# Minibinder substitutions against a LarC family nickel insertion protein

A tryptophan on a strand, with two arginines close by, marks the binding site on this LarC family nickel insertion protein from Paenibacillaceae. A 73-residue minibinder meets the site with its second and third helices. All structures and outcomes here are computed predictions about the interface, and none has been measured.

Target sequence: MFDEHKQEHKEGGMVMLQTNIDDMNPEFCPYVSERLLLAGAHDVFWIPILMKKGRPGFLLNVLTHSNLIEAMETIVFEETTTLGMRYVWTECKRLERHWVDVETAWGTIGVKVGVMGGKTVQFAPEYAHCEAVAKANGIPLKTVYEAARRGYHDLQPVEGKDRNENQIK

Starting binder sequence: GYEENAAAIEYYREQLRKIRRQLRNGDVLAGKANARALHRRLQDELFDNKDLSQEQQDQIIELIREAIDILMQ

Modelled complex:
């Protein structure tokens, strides 16, 4: 089942499954992407390509943990026209992360916080929470997103001692 | 360490139980949103945490499949 290429590149635990497709109805691409994401793919994306003899097509990319390869293979073979795929093992550097709950006027939104060297370097509201709140309350998604970001900022220390202490480092 | 990972896995199990309670109580929109969020957090754990034992990786994969099962209902 597995070949020697996995052993050469297994350090990240992640693999990019790839296949070139030139004979699938492109209307199916969002459906295929959704199936793969719900099955556990970390990311799915399509790159327009020109194949041999100049034929237009797509390169399907599925980023997934190696333990989920078989599930992804099943979906790709059943839901696309491809007869084969290839594997590219990846090495990835990713920020340490944690989540903080933020209260908005419409409910609680989780915020993912990225940390490097003990310092927050970025944060983002959880899209699924924002979407559910927006739909349930009939408000624009961007309004929920802005409220969640503001709520996260309001939780941050703004006192001068934190500013001065960070400069001493 | 192993103890920190075990605690995180138990936290994820508790979150799944809460989601199942939400769905049983008719809170379908919120429950599904929490399941999607949890599914993504489990994926990040499996991707990022190189200190997971094989047993702990398997536990997280099972939790991923449980979250997927909820979402496919």
């Amino acid at each position: 089942m597995f070949d020697e290429h996995k052993q050469e590149h297994k350090e990240g635990g992640m693999v990019m499954l790839q296949t070139n497709i030139d004979d699938m109805n492109p209307e199916f691409c969002p459906y295929v992407s959704e199936r793969l994401l719900l099955a556990g793919a970390h990311d799915v994306f399509w790159i327009p390509i020109l194949m041999k003899k100049g034929r237009p097509g797509f390169l399907l990319n599925v980023l997934t943990h190696s333990n989920l390869i078989e599930a992804m293979e099943t979906i790709v073979f059943e839901e696309t026209t491809t007869l084969g795929m290839r594997y590219v093992w990846t090495e990835c550097k990713r920020l340490e992360r944690h989540w903080v709950d933020v209260e908005t006027a419409w409910g609680t939104i989780g915020v993912k916080v990225g940390v490097m060297g003990g310092k927050t370097v970025q944060f983002a509201p959880e899209y699924a929470h924002c979407e559910a709140v927006a739909k349930a309350n009939g408000i624009p998604l961007k309004t929920v997103y802005e409220a969640a970001r503001r709520g996260y900022h309001d939780l941050q220390p703004v006192e001068g001692k934190d500013r001065n202490e960070n400069q001493i480092k | 360490g192993y103890e920190e990972n075990a605690a995180a896995i138990e936290y994820y199990r508790e979150q799944l139980r809460k989601i199942r309670r939400q769905l049983r109580n008719g809170d379908v929109l919120a429950g599904k949103a929490n399941a999607r969020a949890l599914h993504r957090r489990l994926q990040d754990e499996l991707f990022d945490n190189k200190d997971l034992s094989q047993e702990q990786q398997d536990q997280i994969i099972e939790l991923i499949r449980e979250a997927i099962d909820i979402l496919m209902q």

## I68A

Binder Ile68, on helix 3, rests against target Leu38 and Ala39. The predicted verdict on I68A is greatly improved binding, and the substitution is kept. Ala68 still touches Leu38, while binder His39 gains packing and a backbone hydrogen bond with that leucine, and binder Leu46 reaches target Leu68. The smaller side chain probably lets helix 2 settle closer.

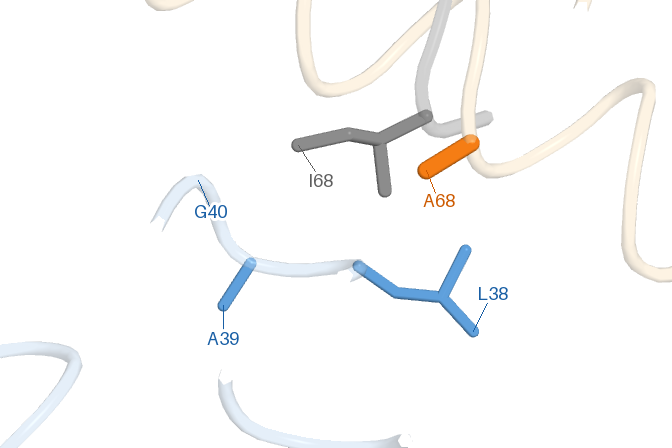
I68A, with the old side chain in gray, the new one in orange, and target Leu38, Ala39 and Gly40 in blue. Here and below, any dashes link polar atoms that lie close in one sampled model; only those that persist from model to model count as bonds in the text.

## Q43Y

Binder Gln43, on helix 2, lies against target Gly40. Introduce Q43Y and what you get is a steep decline in predicted binding. The mutant cannot be placed reliably on the target, so its contacts are unknown. The ring may be too large to fit so near the target backbone.

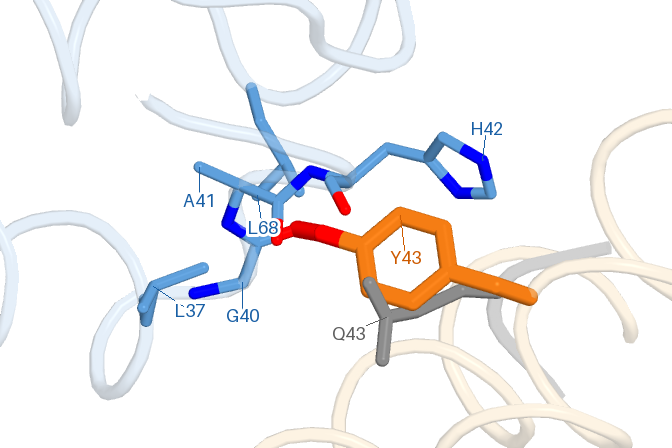
Q43Y beside target Gly40, Ala41 and His42.

## Q43V

Valine now replaces the same glutamine over target Gly40. This mutant is modelled as a tighter binder than the best design so far, and is carried forward. Val43 packs against target Gly40 and His42, and binder Arg40 and Asp44 gain hydrogen bonds to that histidine. A compact nonpolar side chain seems to suit this close approach.

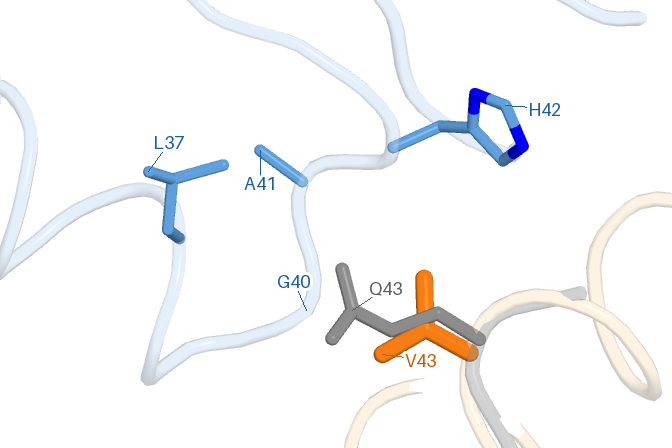
Q43V with target Leu37, Gly40, Ala41 and His42.

## L71F

Binder Leu71, on helix 3, touches target Leu38. What L71F does is reduce predicted binding. Phenylalanine keeps that contact, but binder Asp48 loses its packing against target Arg94, suggesting that the extra bulk shifts the binder.

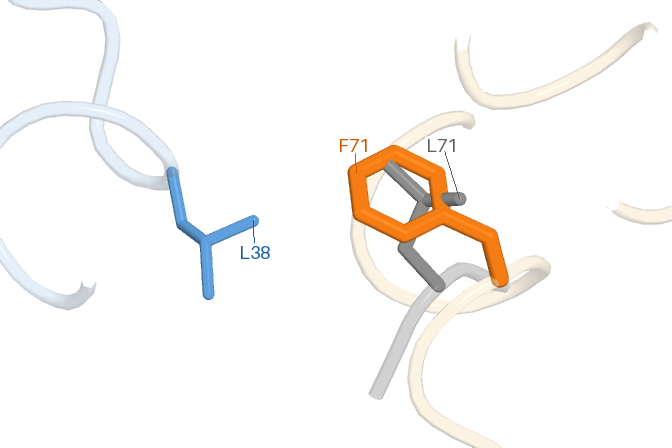
L71F next to target Leu38.

## I61V

Binder Ile61, on helix 3, contacts target Leu68. Following I61V, the target is expected to be bound about as well as by the best design so far, which keeps isoleucine. Valine reaches the same leucine, so the extra carbon appears dispensable.

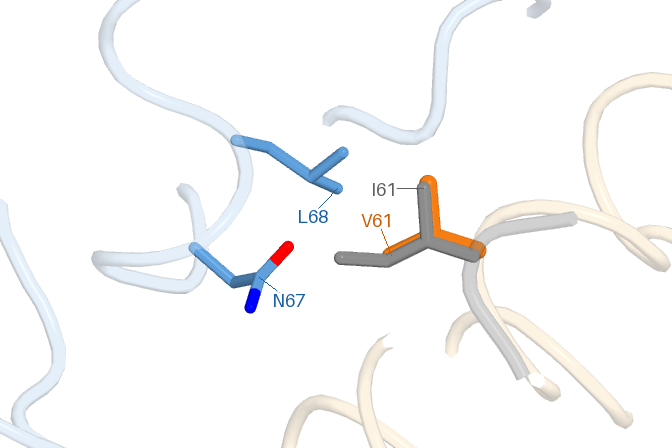
I61V with target Asn67 and Leu68.

## R40S

Binder Arg40, on helix 2, hydrogen-bonds to the backbone of target His42. The computed verdict on R40S is essentially unchanged binding, and arginine stays. Serine loses the bond and only grazes target Lys112, which suggests the bond adds little overall.

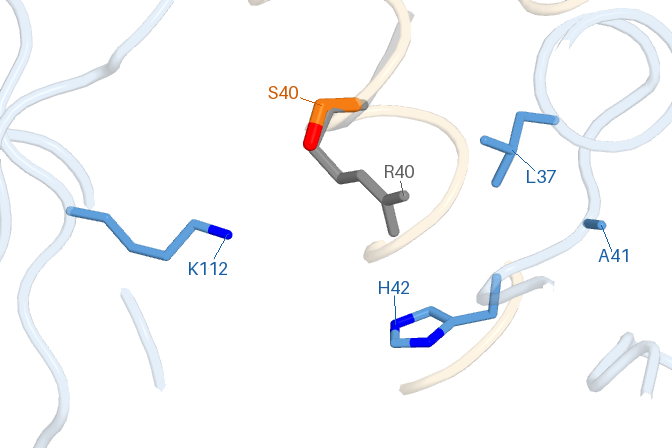
R40S with target Leu37, Ala41, His42 and Lys112.

## N34D

Binder Asn34, on helix 2, hydrogen-bonds to target His129. Introduce N34D and there is no real shift in predicted binding, so the mutant is set aside. Aspartate also bonds to His129, and its charge seems to add little.

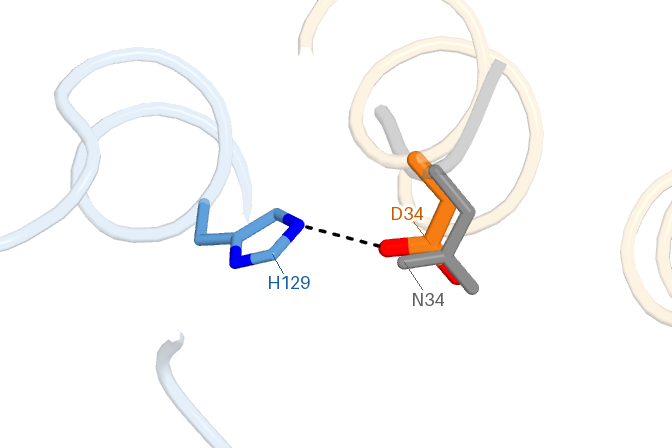
N34D beside target His129.

## L29F+A37G+R41K

Along binder helix 2, Leu29 touches target Ala136, Ala37 meets target Glu126 and His129, and Arg41 lies on target Trp99. The triple mutant is predicted to bind more loosely than the best design so far. Phe29 and Gly37 only brush target Ala132 and His129, respectively, while Lys41 stays on Trp99. Binder Arg36 loses its salt bridge to target Glu34, and binder Arg40 gives up its bond to target His42 and approaches the like charge of target Lys112. Thinner packing and glycine's flexibility could both contribute, but no single substitution can be blamed.

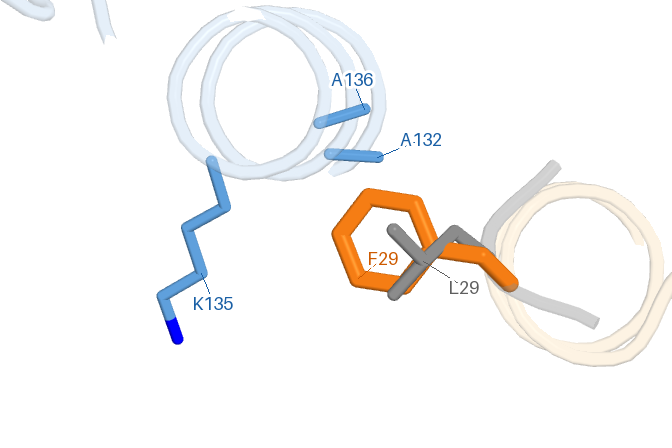
L29F with target Ala132, Lys135 and Ala136.

## Q54N

Binder Gln54, on helix 3, scarcely reaches target Asn67. What Q54N does, basically, is leave predicted binding as it was, and it is not adopted. Asparagine touches target Lys10 instead, apparently trading one peripheral contact for another.

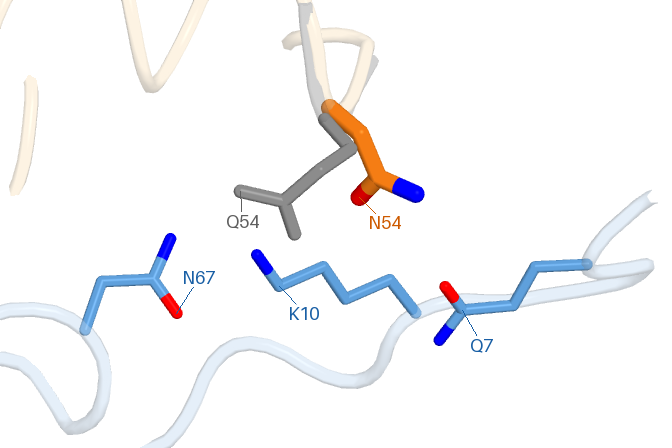
Q54N with target Gln7, Lys10 and Asn67.

## R41F

Binder Arg41 rests on target Trp99. Following R41F, the target is expected to be bound less well than by the best design so far. Phenylalanine still meets Trp99, but binder Arg40 again loses its backbone bond and nears target Lys112. Contact with the tryptophan seems insufficient by itself, and arginine's flat, charged tip may suit the ring better.

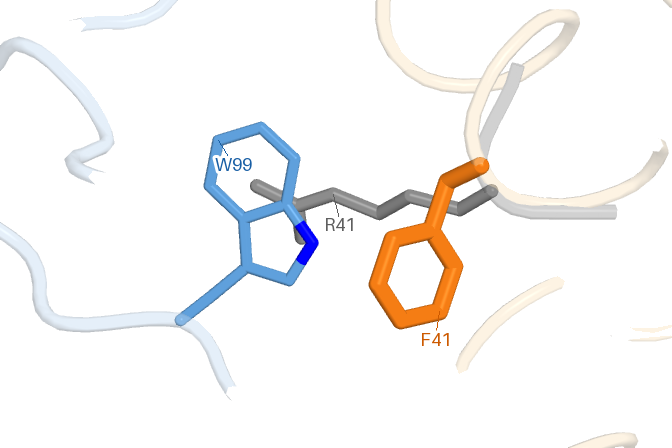
R41F against target Trp99.

## L29Y+D44I+Q57T

Binder Leu29 touches target Ala136. Asp44, on binder helix 2, bonds to target His42 and forms a salt bridge with Arg94, while Gln57, on helix 3, bonds to target Asn67. The predicted verdict on replacing all three is roughly unchanged binding, and none is kept. Tyr29 meets target Lys135, Ile44 meets Trp99, and Thr57 skims His65 and Asn67. New packing may offset the lost polar bonds.

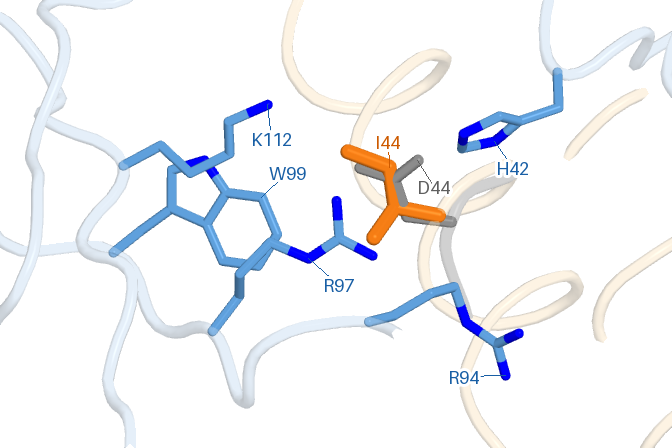
D44I with target His42, Arg94, Arg97 and Trp99.

## R41M+Q57S+A68Q

Binder Arg41, Gln57 and Ala68 contact target Trp99, Asn67 and Leu38, respectively. Introduce R41M+Q57S+A68Q and the result is a decline in modelled binding. Met41 and Gln68 keep their partners, Ser57 loses the hydrogen bond, and binder Ile61 picks up target Asn67. Renewed bulk at 68 and lost charge at 41 are plausible causes, though neither is isolated.

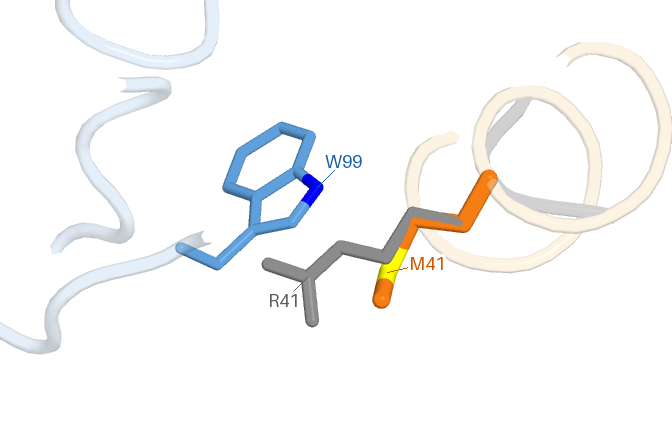
R41M beside target Trp99.

## D44K

It is a charge reversal that is being evaluated at binder Asp44, the partner of target His42 and Arg94. The mutant is predicted to be a far looser binder than the best design so far. Lys44 finds no stable partner, and binder Leu29, Ala33 and Asn34 lose their contacts with the target helix carrying His129 and Ala136. Since uncharged isoleucine is tolerated in combination, repulsion from the target's arginines is a likelier cause than the lost salt bridge alone.

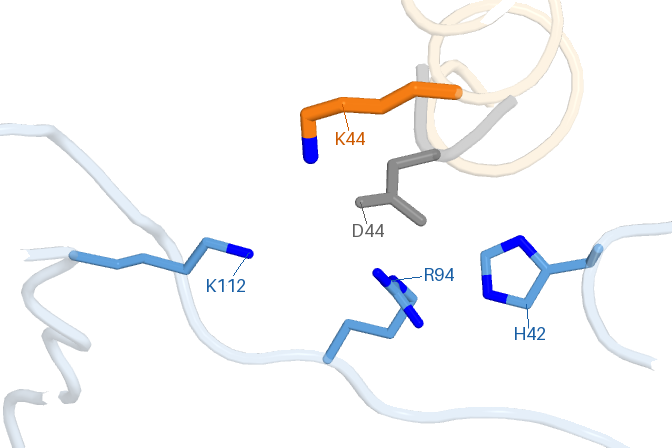
D44K with target His42, Arg94 and Lys112.

## N34D+A37V+D48G

On binder helix 2, Asn34 bonds to target His129, Ala37 touches target Glu126 and His129, and Asp48 forms salt bridges with target Arg94 and Arg97. What this combination does is boost predicted binding, and all three substitutions are carried forward. Asp34 and Val37 keep the same partners, while Gly48 hardly reaches Arg94. Binder Arg41 gains a salt bridge to Glu126, and binder Asp44 gains one to Arg97 while losing its bond to target His42. N34D is neutral alone, so fuller packing at 37 or the rearranged salt bridges may explain the gain, but their shares cannot be separated.

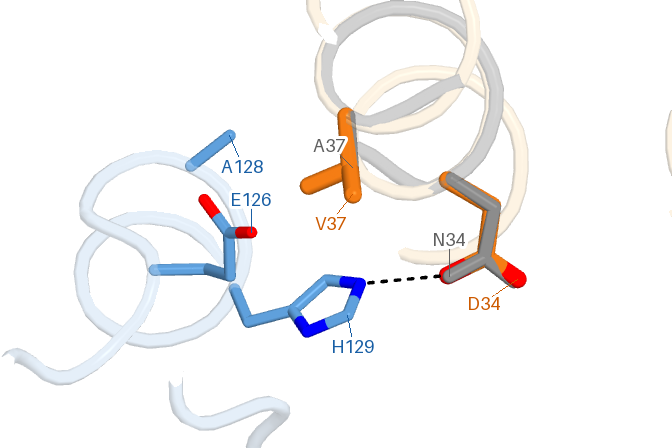
A37V and N34D with target Glu126, Ala128 and His129.

## D44T+Q54R+I61A

Binder Asp44 now pairs with target Arg94 and Arg97, Gln54 grazes target Asn67, and Ile61 rests on target Leu68. Following D44T+Q54R+I61A, predicted binding about matches that of the best design so far, which stands. Thr44 touches Arg97, Arg54 has no lasting contact, and Ala61 makes only glancing ones. Binder Asp58 takes over the bond to Asn67 from binder Gln57, which now meets target His65. These contacts may compensate for the losses.

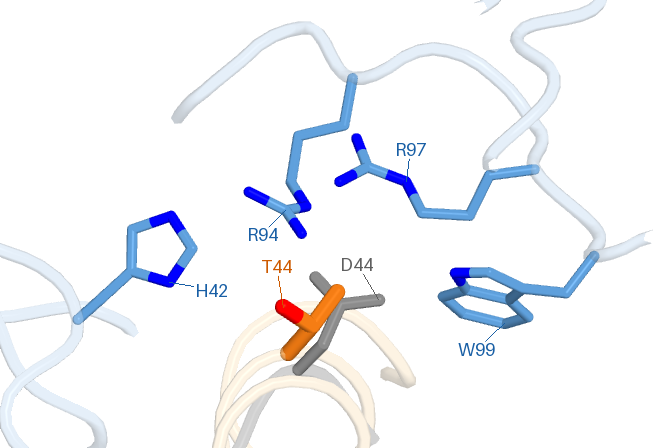
D44T with target His42, Arg94, Arg97 and Trp99.

## H39L

Binder His39, on helix 2, lies against target Leu38 and bonds to its backbone. The computed verdict on H39L is about the same binding, and histidine stays. Leucine retains only the packing, which may be the more useful part of this contact.

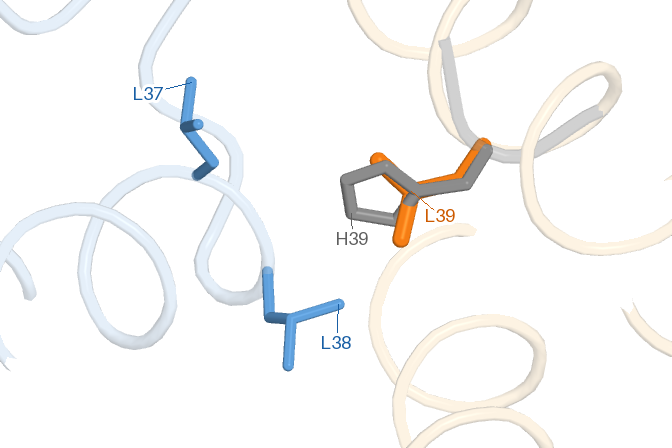
H39L next to target Leu37 and Leu38.

## R41G+D44L+M72E

Binder Arg41 engages target Trp99 and Glu126, Asp44 pairs with target Arg94 and Arg97, and Met72, on helix 3, covers target Leu38. Introduce R41G+D44L+M72E and predicted binding falls sharply. Gly41 holds no contact, although binder Val37 now reaches Trp99. Leu44 lies against both arginines and bonds to Arg94 through its own backbone, and Glu72 still touches Leu38. Lost salt bridges, a glycine within a helix and a charge against leucine could all contribute.

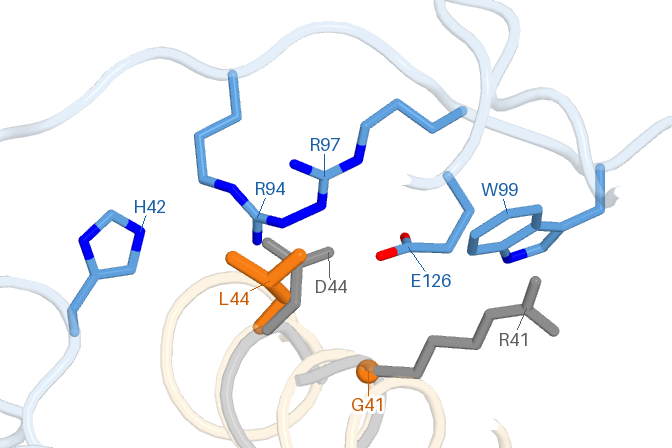
D44L and R41G with target Arg94, Arg97, Trp99 and Glu126.

## N34D+A37V+Q43V+D48G+I68A

The best design overall carries these five substitutions. It is predicted to bind far better than the start, and its interface is modelled with confidence.

Final binder sequence: GYEENAAAIEYYREQLRKIRRQLRNGDVLAGKADARVLHRRLVDELFGNKDLSQEQQDQIIELIREAADILMQ

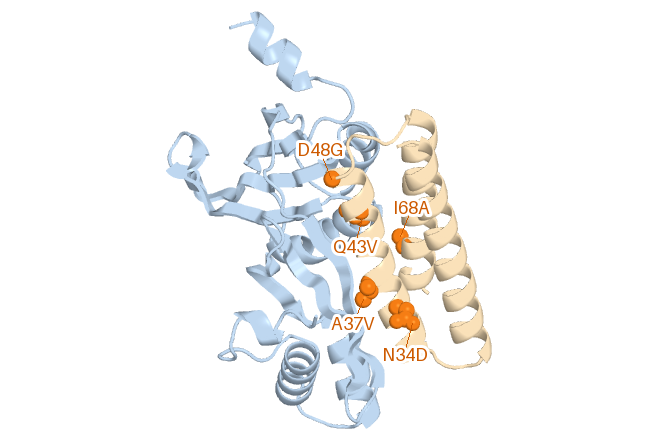
The final complex, with the target in pale blue, the binder in pale orange and side chains that differ from the start as orange spheres.

## What this target wants

The predictions favor a close fit along binder helix 2, supported by helix 3. The clearest preferences are for small nonpolar side chains: alanine at 68 against target Leu38, and valine at 43 over target Gly40 and His42. Binder His39, Leu71 and Met72 complete the packing around Leu38. Binder Phe47 lies among target Met14, His42, Leu63, Thr64, Cys92 and Arg94, though no mutant tests its importance.

Arginine is favored at binder position 41, facing target Trp99 and Glu126. Every mutant replacing it fares worse, although only R41F tests it alone. Aspartate at 44 complements the target's arginines, with isoleucine and threonine tolerated in combinations. Asp34, Val37 and Gly48 are supported as a set, and binder positions 39, 40, 54 and 61 accept the alternatives tried.

The predictions argue against lysine at 44, aromatic bulk at 43 or 71, and a large side chain at 68.